User: The target is endonuclease YncB, of the thermonuclease family, from Hyphomicrobiales: MRSTSLYALLLLLAAFIGHPAAASGDHLISGPVEAKLIRVVDGDTLLVSAAPWPGHSIETYVRLRGIDAPELHAKCEATRLAAQQARDGLSRLLTTKVSLLAISGDKYYGRVLADIRLEDGRSVADVLLASGLVKSYDGGRKPLHPCN

The starting design is a 93-residue minibinder: SLFETFVEIFKDLKELIKILEEENPDGDPEADIVIKILQKALVEAFLNILRAPQLMKTGDPAERAYLKAQVKLHKAIIKHSKRFIRGFRRRKQ

Computed backbone of the complex, before any changes:
Amino acid sequence: MRSTSLYALLLLLAAFIGHPAAASGDHLISGPVEAKLIRVVDGDTLLVSAAPWPGHSIETYVRLRGIDAPELHAKCEATRLAAQQARDGLSRLLTTKVSLLAISGDKYYGRVLADIRLEDGRSVADVLLASGLVKSYDGGRKPLHPCN
Amino acid sequence: SLFETFVEIFKDLKELIKILEEENPDGDPEADIVIKILQKALVEAFLNILRAPQLMKTGDPAERAYLKAQVKLHKAIIKHSKRFIRGFRRRKQ
């Protein structure tokens, strides 16, 4: 039997997930928001420390918008190897400073969804896509990776 | 101001997450679910901190209504999370 407070919290979570289209028409935050890279988690996710104004900072996971990387903990070895290649590729692109753009919350998870731009102006997601390390993803059905 | 309100909400959410993580070393499934709900709320509070100064410049009444509704949602989450923690602590003694 679950506690009454847990049921209330699950209902309140649904309000975040099912929030109607933005009344302002733009719940996407254009940025830039400057952050410090803490680590690359996998080929589409990193941990950052964002301090967009004095005295306030947040460590948060950032998922790269528009791409899907193979899973590091997949049962199949080919998928795990592809995942490691994607993570290494993302690591090689990034420096300790990252600039977050087009920022929103992830629909289901407690993480930030954003674009990241390299110092030369290229999109990190576009570079990873062009290299074949990740697949395009728009939030619908996840793409297939190695190991059917 | 809405900005200051979301900053306080953010701080409260962060504290609640810390408490549950410290008091749930055994991985109680209900506590894990509450932690995930709080983590989602923390990210949303962070985004609302970013949105509030933009609203102060534009004065968009629809965005003001949205952010005021978000304050209510965050406060309810904090309230029920505190109730969950009190019950959780009683079960662990």

Where do they meet?

Advisor: Binder helix 1 lies against target Trp53, His56 and Ile58. Helix 2 runs from the target's leucine-rich N-terminal helix to a surface of strands and loops that includes Ile29, Pro52 and Val112. Helix 3 also covers the N-terminal helix, around target Leu9, Leu12 and Phe16. All structures and outcomes here are computed, reflecting predicted interface quality without experimental support.

User: What do F3Y and R51P do to the binder?

Advisor: Binder Phe3 rests on target Trp53, while binder Arg51 touches target Ile29 and hydrogen-bonds to the His27 backbone. The pair is predicted to be harmless but no better, and is not kept. Tyrosine retains Trp53, and proline retains Ile29 without the bond, suggesting that this bond is dispensable.

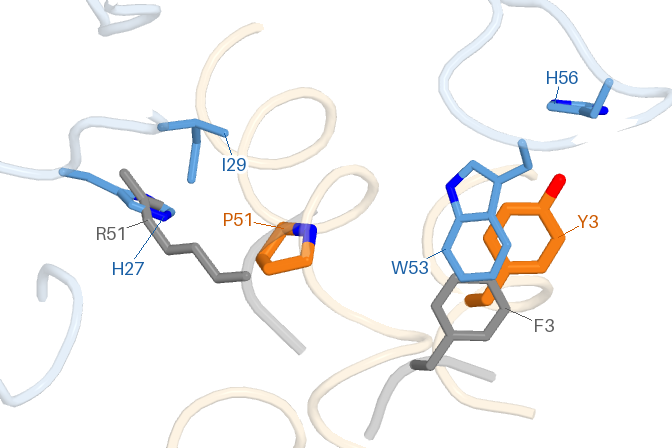
R51P and F3Y near target His27, Ile29 and Trp53, with old side chains gray, new ones orange and target residues blue. In every panel, a dashed line is a polar contact in that particular model; a bond that most other predictions lack is treated as absent in the text.

User: What about F10V with A76E?

Advisor: Binder Phe10 meets target Ile58, and binder Ala76 meets target Leu12. The modelled interface deteriorates. Both replacements keep those partners, but hydrogen bonds to the target backbone at Asp106 and His27 disappear. Either edit could be responsible.

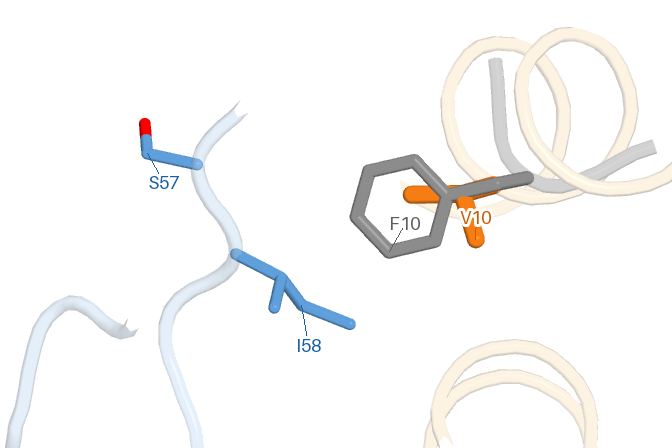
F10V beside target Ser57 and Ile58.

User: And F10V alone?

Advisor: Replacing just the ring that lies on target Ile58 is computed to be unfavorable. Valine makes no lasting target contact here, so it is probably too short to cover Ile58 reliably.

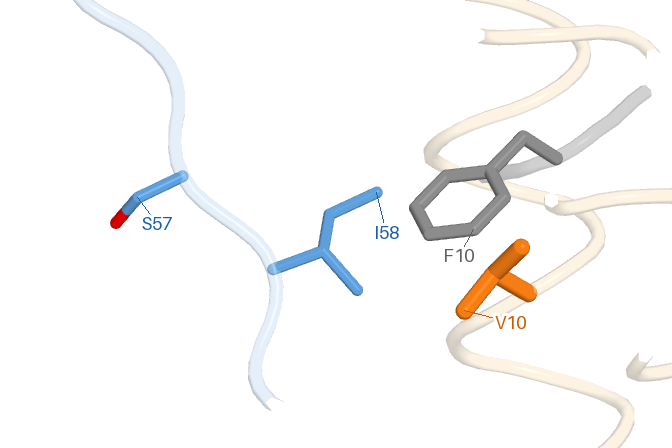
F10V with target Ser57 and Ile58.

User: How does F46N fare?

Advisor: Binder Phe46, in helix 2, sits among target Ala50, Pro52 and Ile58. The edit is predicted to be harmful. Asparagine keeps only Ile58, and a small polar amide likely fills this hydrophobic patch poorly.

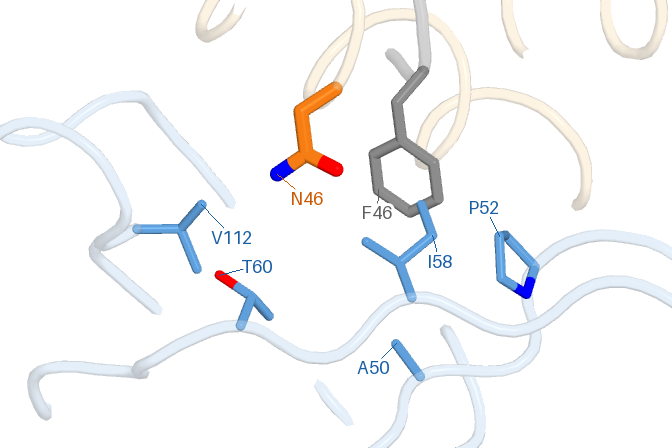
F46N among target Ala50, Pro52, Ile58, Thr60 and Val112.

User: What happens with E30I and L47S?

Advisor: Binder Glu30 touches target Arg2 and Leu6, while binder Leu47, farther along helix 2, touches target Ile29 and Ser104. This mutant is computed to be strongly unfavorable. It cannot be placed reliably on the target, so its contacts are unknown. Losing leucine's hydrophobic bulk is a plausible cause, but neither edit is isolated.

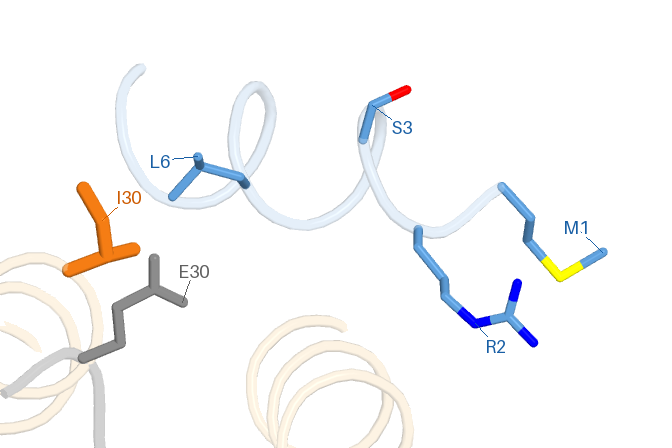
E30I near target Met1, Arg2, Ser3 and Leu6.

User: And K14I?

Advisor: Binder Lys14, in helix 1, only grazes target Ser57. The modelled interface deteriorates. Isoleucine reaches target His56, and contacts shift elsewhere, with some gained but helix 2 losing packing at target Arg111, Ser104 and Pro52. The new contact may come at the expense of the central helix's fit.

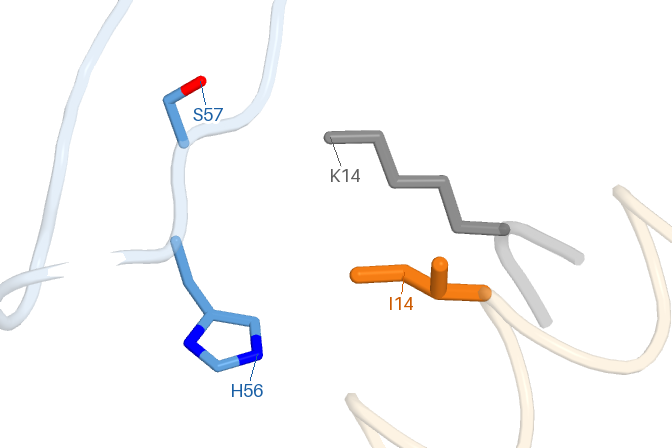
K14I beside target His56 and Ser57.

User: What about E44I with H74N?

Advisor: Binder Glu44 and His74, from helices 2 and 3, both lean on target Phe16. The modelled interface improves, and this mutant replaces the start as the best design so far. Isoleucine stays against Phe16, while asparagine only brushes it. Binder Lys14 gains a hydrogen bond to the target Glu59 backbone, and binder Val7 reaches target Ile58. Repacking around Phe16 may let the helices settle better, though neither edit can take sole credit.

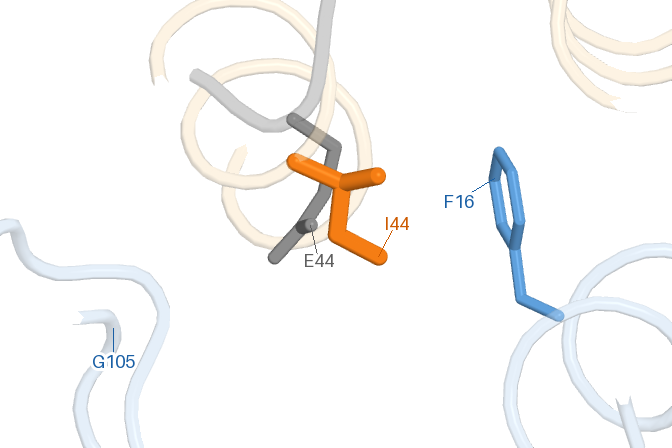
E44I with target Phe16 and Gly105.

User: What does V43L do on that background?

Advisor: Binder Val43 nestles against target Gly110, Arg111 and Val112. The edit is predicted to be very harmful. No dependable arrangement of the complex emerges, possibly because there is too little room beside this loop for the longer leucine.

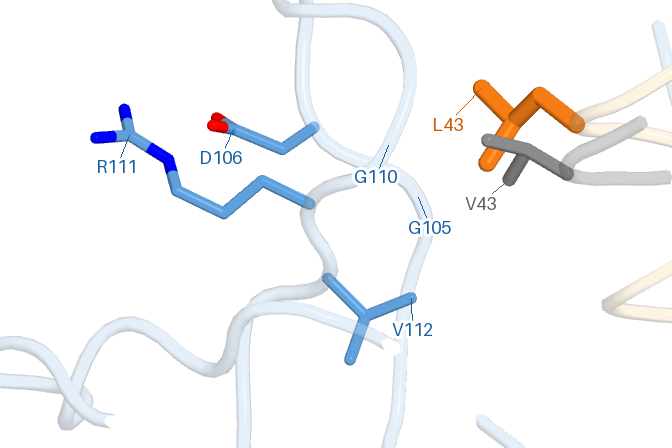
V43L near target Gly110, Arg111 and Val112.

User: And I49L with L73I?

Advisor: Binder Ile49 contacts target Ile58, and binder Leu73 contacts target Ala15 and Phe16. The modelled interface deteriorates sharply. Both keep their partners, and the new leucine adds target Trp53, but hydrogen bonds to target Glu59 and Asp106 vanish. Altered side-chain branching may nudge the helices, although the local contacts do not explain so large an effect.

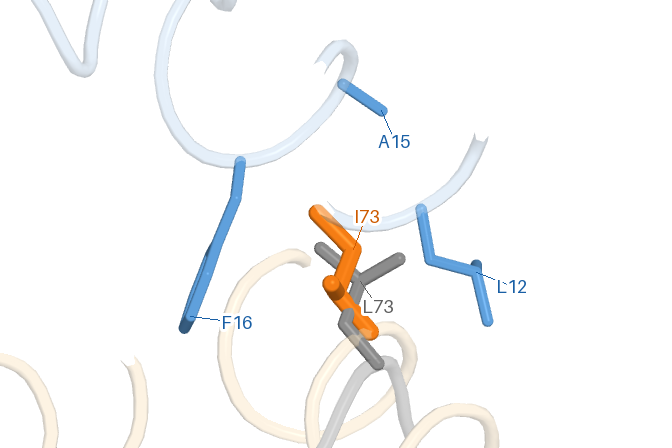
L73I beside target Leu12, Ala15 and Phe16.

User: How about K14V?

Advisor: In the best design so far, binder Lys14 forms a salt bridge with target Glu59 and bonds to its backbone. The edit is computed to be highly unfavorable, leaving the binder's placement uncertain. Valine's side chain has neither a charge nor a hydrogen-bond donor, which probably matters now that Glu59 is engaged.

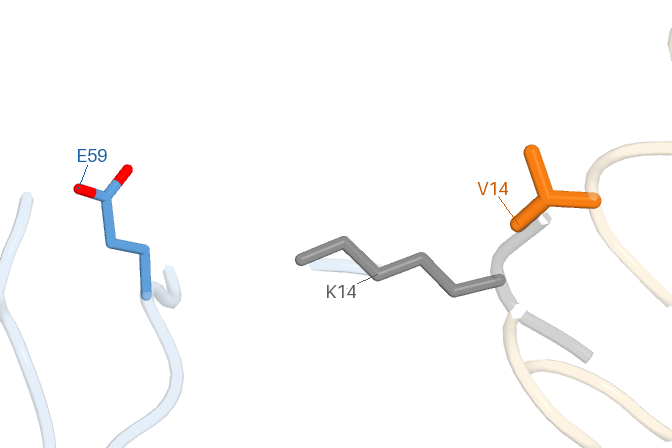
K14V with target Glu59.

User: What comes of Q39Y and K40V?

Advisor: Binder Gln39 skims target Gly110, and binder Lys40 hydrogen-bonds to the target Asp106 backbone. Together the edits are predicted to be very harmful. Tyrosine still hardly reaches Gly110, while valine touches target Leu13 and cannot make the bond. Losing that tether is a likely contributor, though the tyrosine may share the blame.

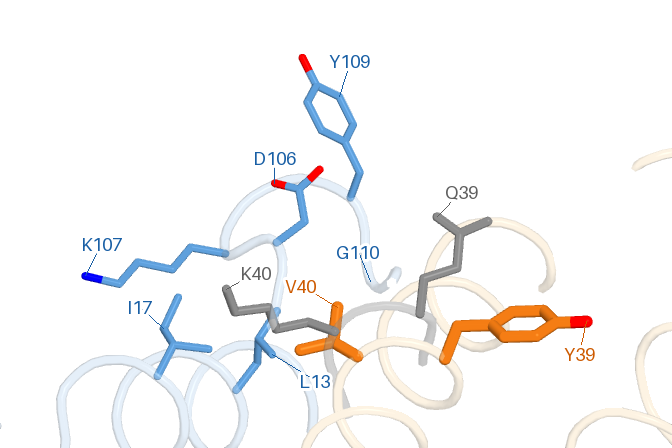
K40V and Q39Y near target Leu13, Asp106 and Gly110.

User: And F10I with L73F?

Advisor: Binder Phe10 now covers target Ile58 and Glu59, with binder Leu73 on target Ala15 and Phe16. The modelled interface deteriorates greatly. Isoleucine leaves that strand for target Tyr109, while the new phenylalanine keeps leucine's partners. The result fits a preference for a ring at binder position 10, as F10V suggests, but extra bulk at 73 could also hurt.

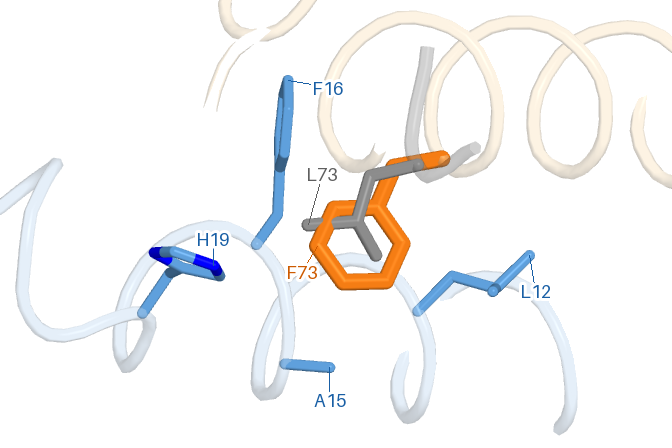
L73F near target Leu12, Ala15, Phe16 and His19.

User: What about I49L with A69G?

Advisor: Binder Ile49 lies against target Ile58, and binder Ala69, in helix 3, just reaches target His19. The pair is computed to be unfavorable. Leucine keeps Ile58, and glycine has no stable target contact. Glycine may loosen the helix, or leucine may fit less well; the contacts do not settle it.

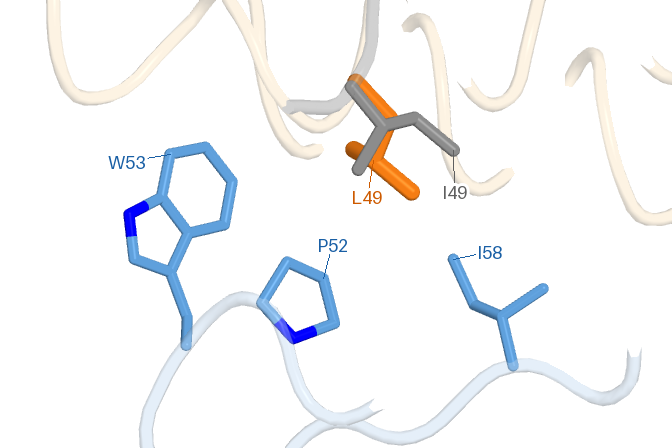
I49L beside target Pro52, Trp53 and Ile58.

User: How do I44E and E63L fare?

Advisor: Binder Ile44 rests on target Phe16, while binder Glu63, in helix 3, grazes target Ala22 and Ala23. The pair is predicted to be helpful, and both edits carry forward. The restored glutamate still touches Phe16, the leucine makes no persistent target contact, and binder Lys40 gains a hydrogen bond to the target Lys107 backbone. The edited residues' own contacts do not explain the gain, but isoleucine at 44 appears unnecessary.

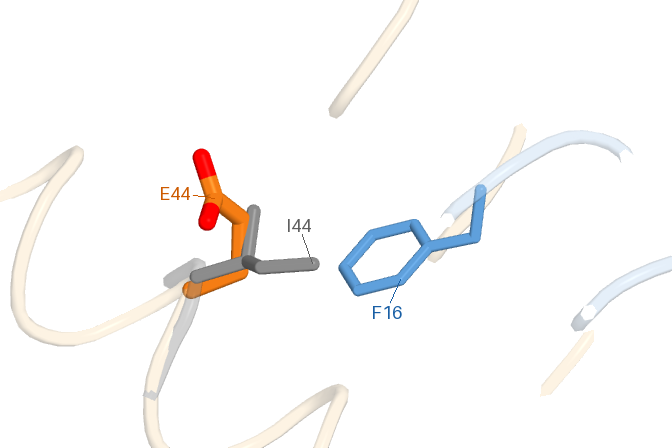
I44E beside target Phe16.

User: And V7F with A41Y?

Advisor: Binder Val7 touches target Ile58, and binder Ala41 touches target Phe16. This mutant is computed to be unfavorable. Phenylalanine adds target His56 and tyrosine bonds to the target Leu12 backbone, but binder Lys40 loses its bonds to target Asp106 and Lys107. The larger rings may lever the binder away from that loop.

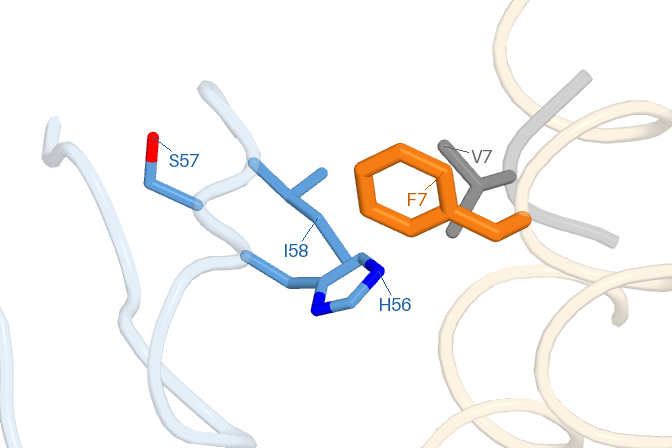
V7F near target His56, Ser57 and Ile58.

User: What does P53V do?

Advisor: Binder Pro53, late in helix 2, sits against target Trp53. The modelled interface improves, making this the best design so far. Valine keeps Trp53 and adds target Pro52. It probably extends the hydrophobic packing, and it supplies the backbone NH that proline lacks, which may steady the helix.

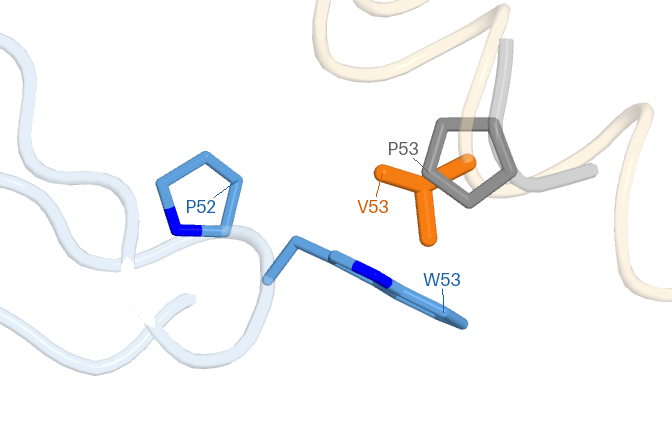
P53V beside target Pro52 and Trp53.

User: How about V43T with S81Y?

Advisor: Binder Val43 fits against target Gly110, Arg111 and Val112, and binder Ser81 lightly touches target Leu9. The edits are predicted to be harmful. Threonine hydrogen-bonds to the Gly110 and Arg111 backbones and tyrosine meets target Tyr7, but the binder shifts, losing packing at target Leu6 and its bond to Glu59. Either new interaction may pull it out of position.

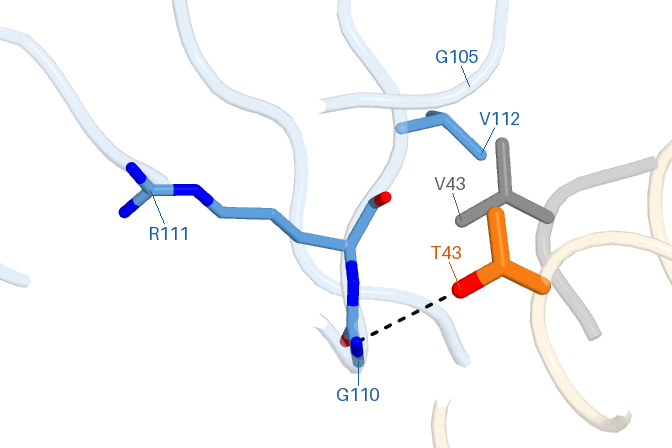
V43T near target Gly105, Gly110, Arg111 and Val112.

User: And F46L with V53K?

Advisor: Binder Phe46 now spans target Ala50, Ile58, Thr60 and Val112, while binder Val53 covers target Pro52 and Trp53. The modelled interface deteriorates severely. Leucine reaches only Pro52 and Ile58, and lysine trades valine's packing for a hydrogen bond to the Pro52 backbone. Reduced hydrophobic coverage at either position, or both, is the likely cause.

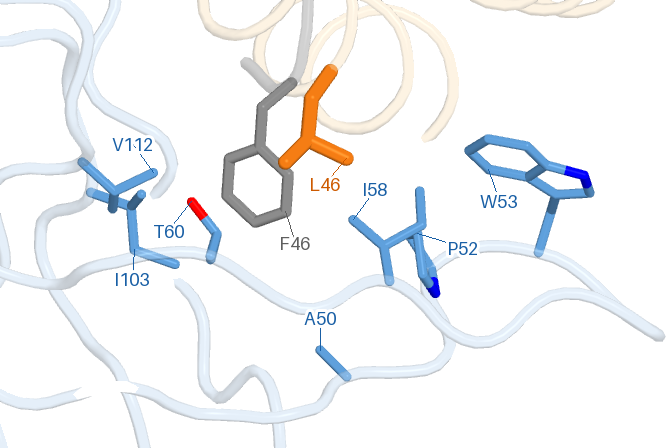
F46L among target Ala50, Pro52, Ile58, Thr60 and Val112.

User: Which design is best overall?

Advisor: It carries H74N, E63L and P53V, with binder position 44 back at glutamate. Its interface is confidently predicted and is computed to be far more favorable than that of the start.

Its sequence is: SLFETFVEIFKDLKELIKILEEENPDGDPEADIVIKILQKALVEAFLNILRAVQLMKTGDPALRAYLKAQVKLNKAIIKHSKRFIRGFRRRKQ

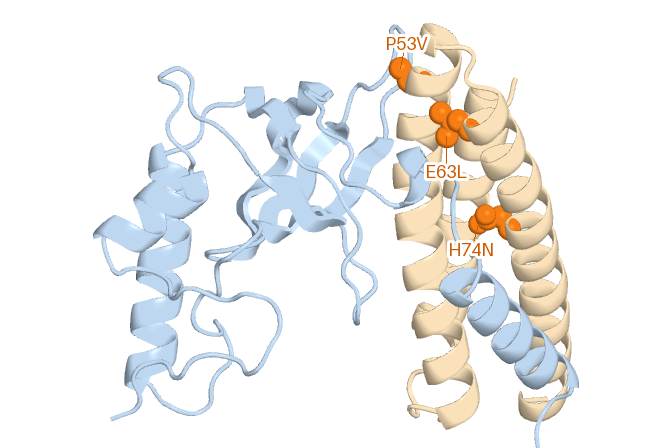
The final complex, with the target pale blue, the binder pale orange and side chains that differ from the start as orange spheres.

User: What does this target want from a binder?

Advisor: The predictions favor a closely fitted hydrophobic face. That means phenylalanine at binder positions 10 and 46 around target Ile58, a compact valine at 43 against target Gly110 to Val112, and valine at 53 over target Pro52 and Trp53. Binder Leu47 and Leu50 cover target Ile29, while binder Ile37, Leu73 and Ile77 line the target's N-terminal helix.

Around that face, they favor lysines at binder positions 14 and 40, long enough to reach the target backbone at Glu59 and at Asp106 and Lys107, respectively. Binder Asn74 and Leu63 belong to favorable pairs of edits, though their separate effects are unknown.

They disfavor shrinking the rings at 10 and 46, lengthening the side chain at 43, and replacing those lysines with branched hydrophobic residues. Added bulk and new hydrogen bonds also fare poorly in the models when they cost the binder its existing links to the target backbone.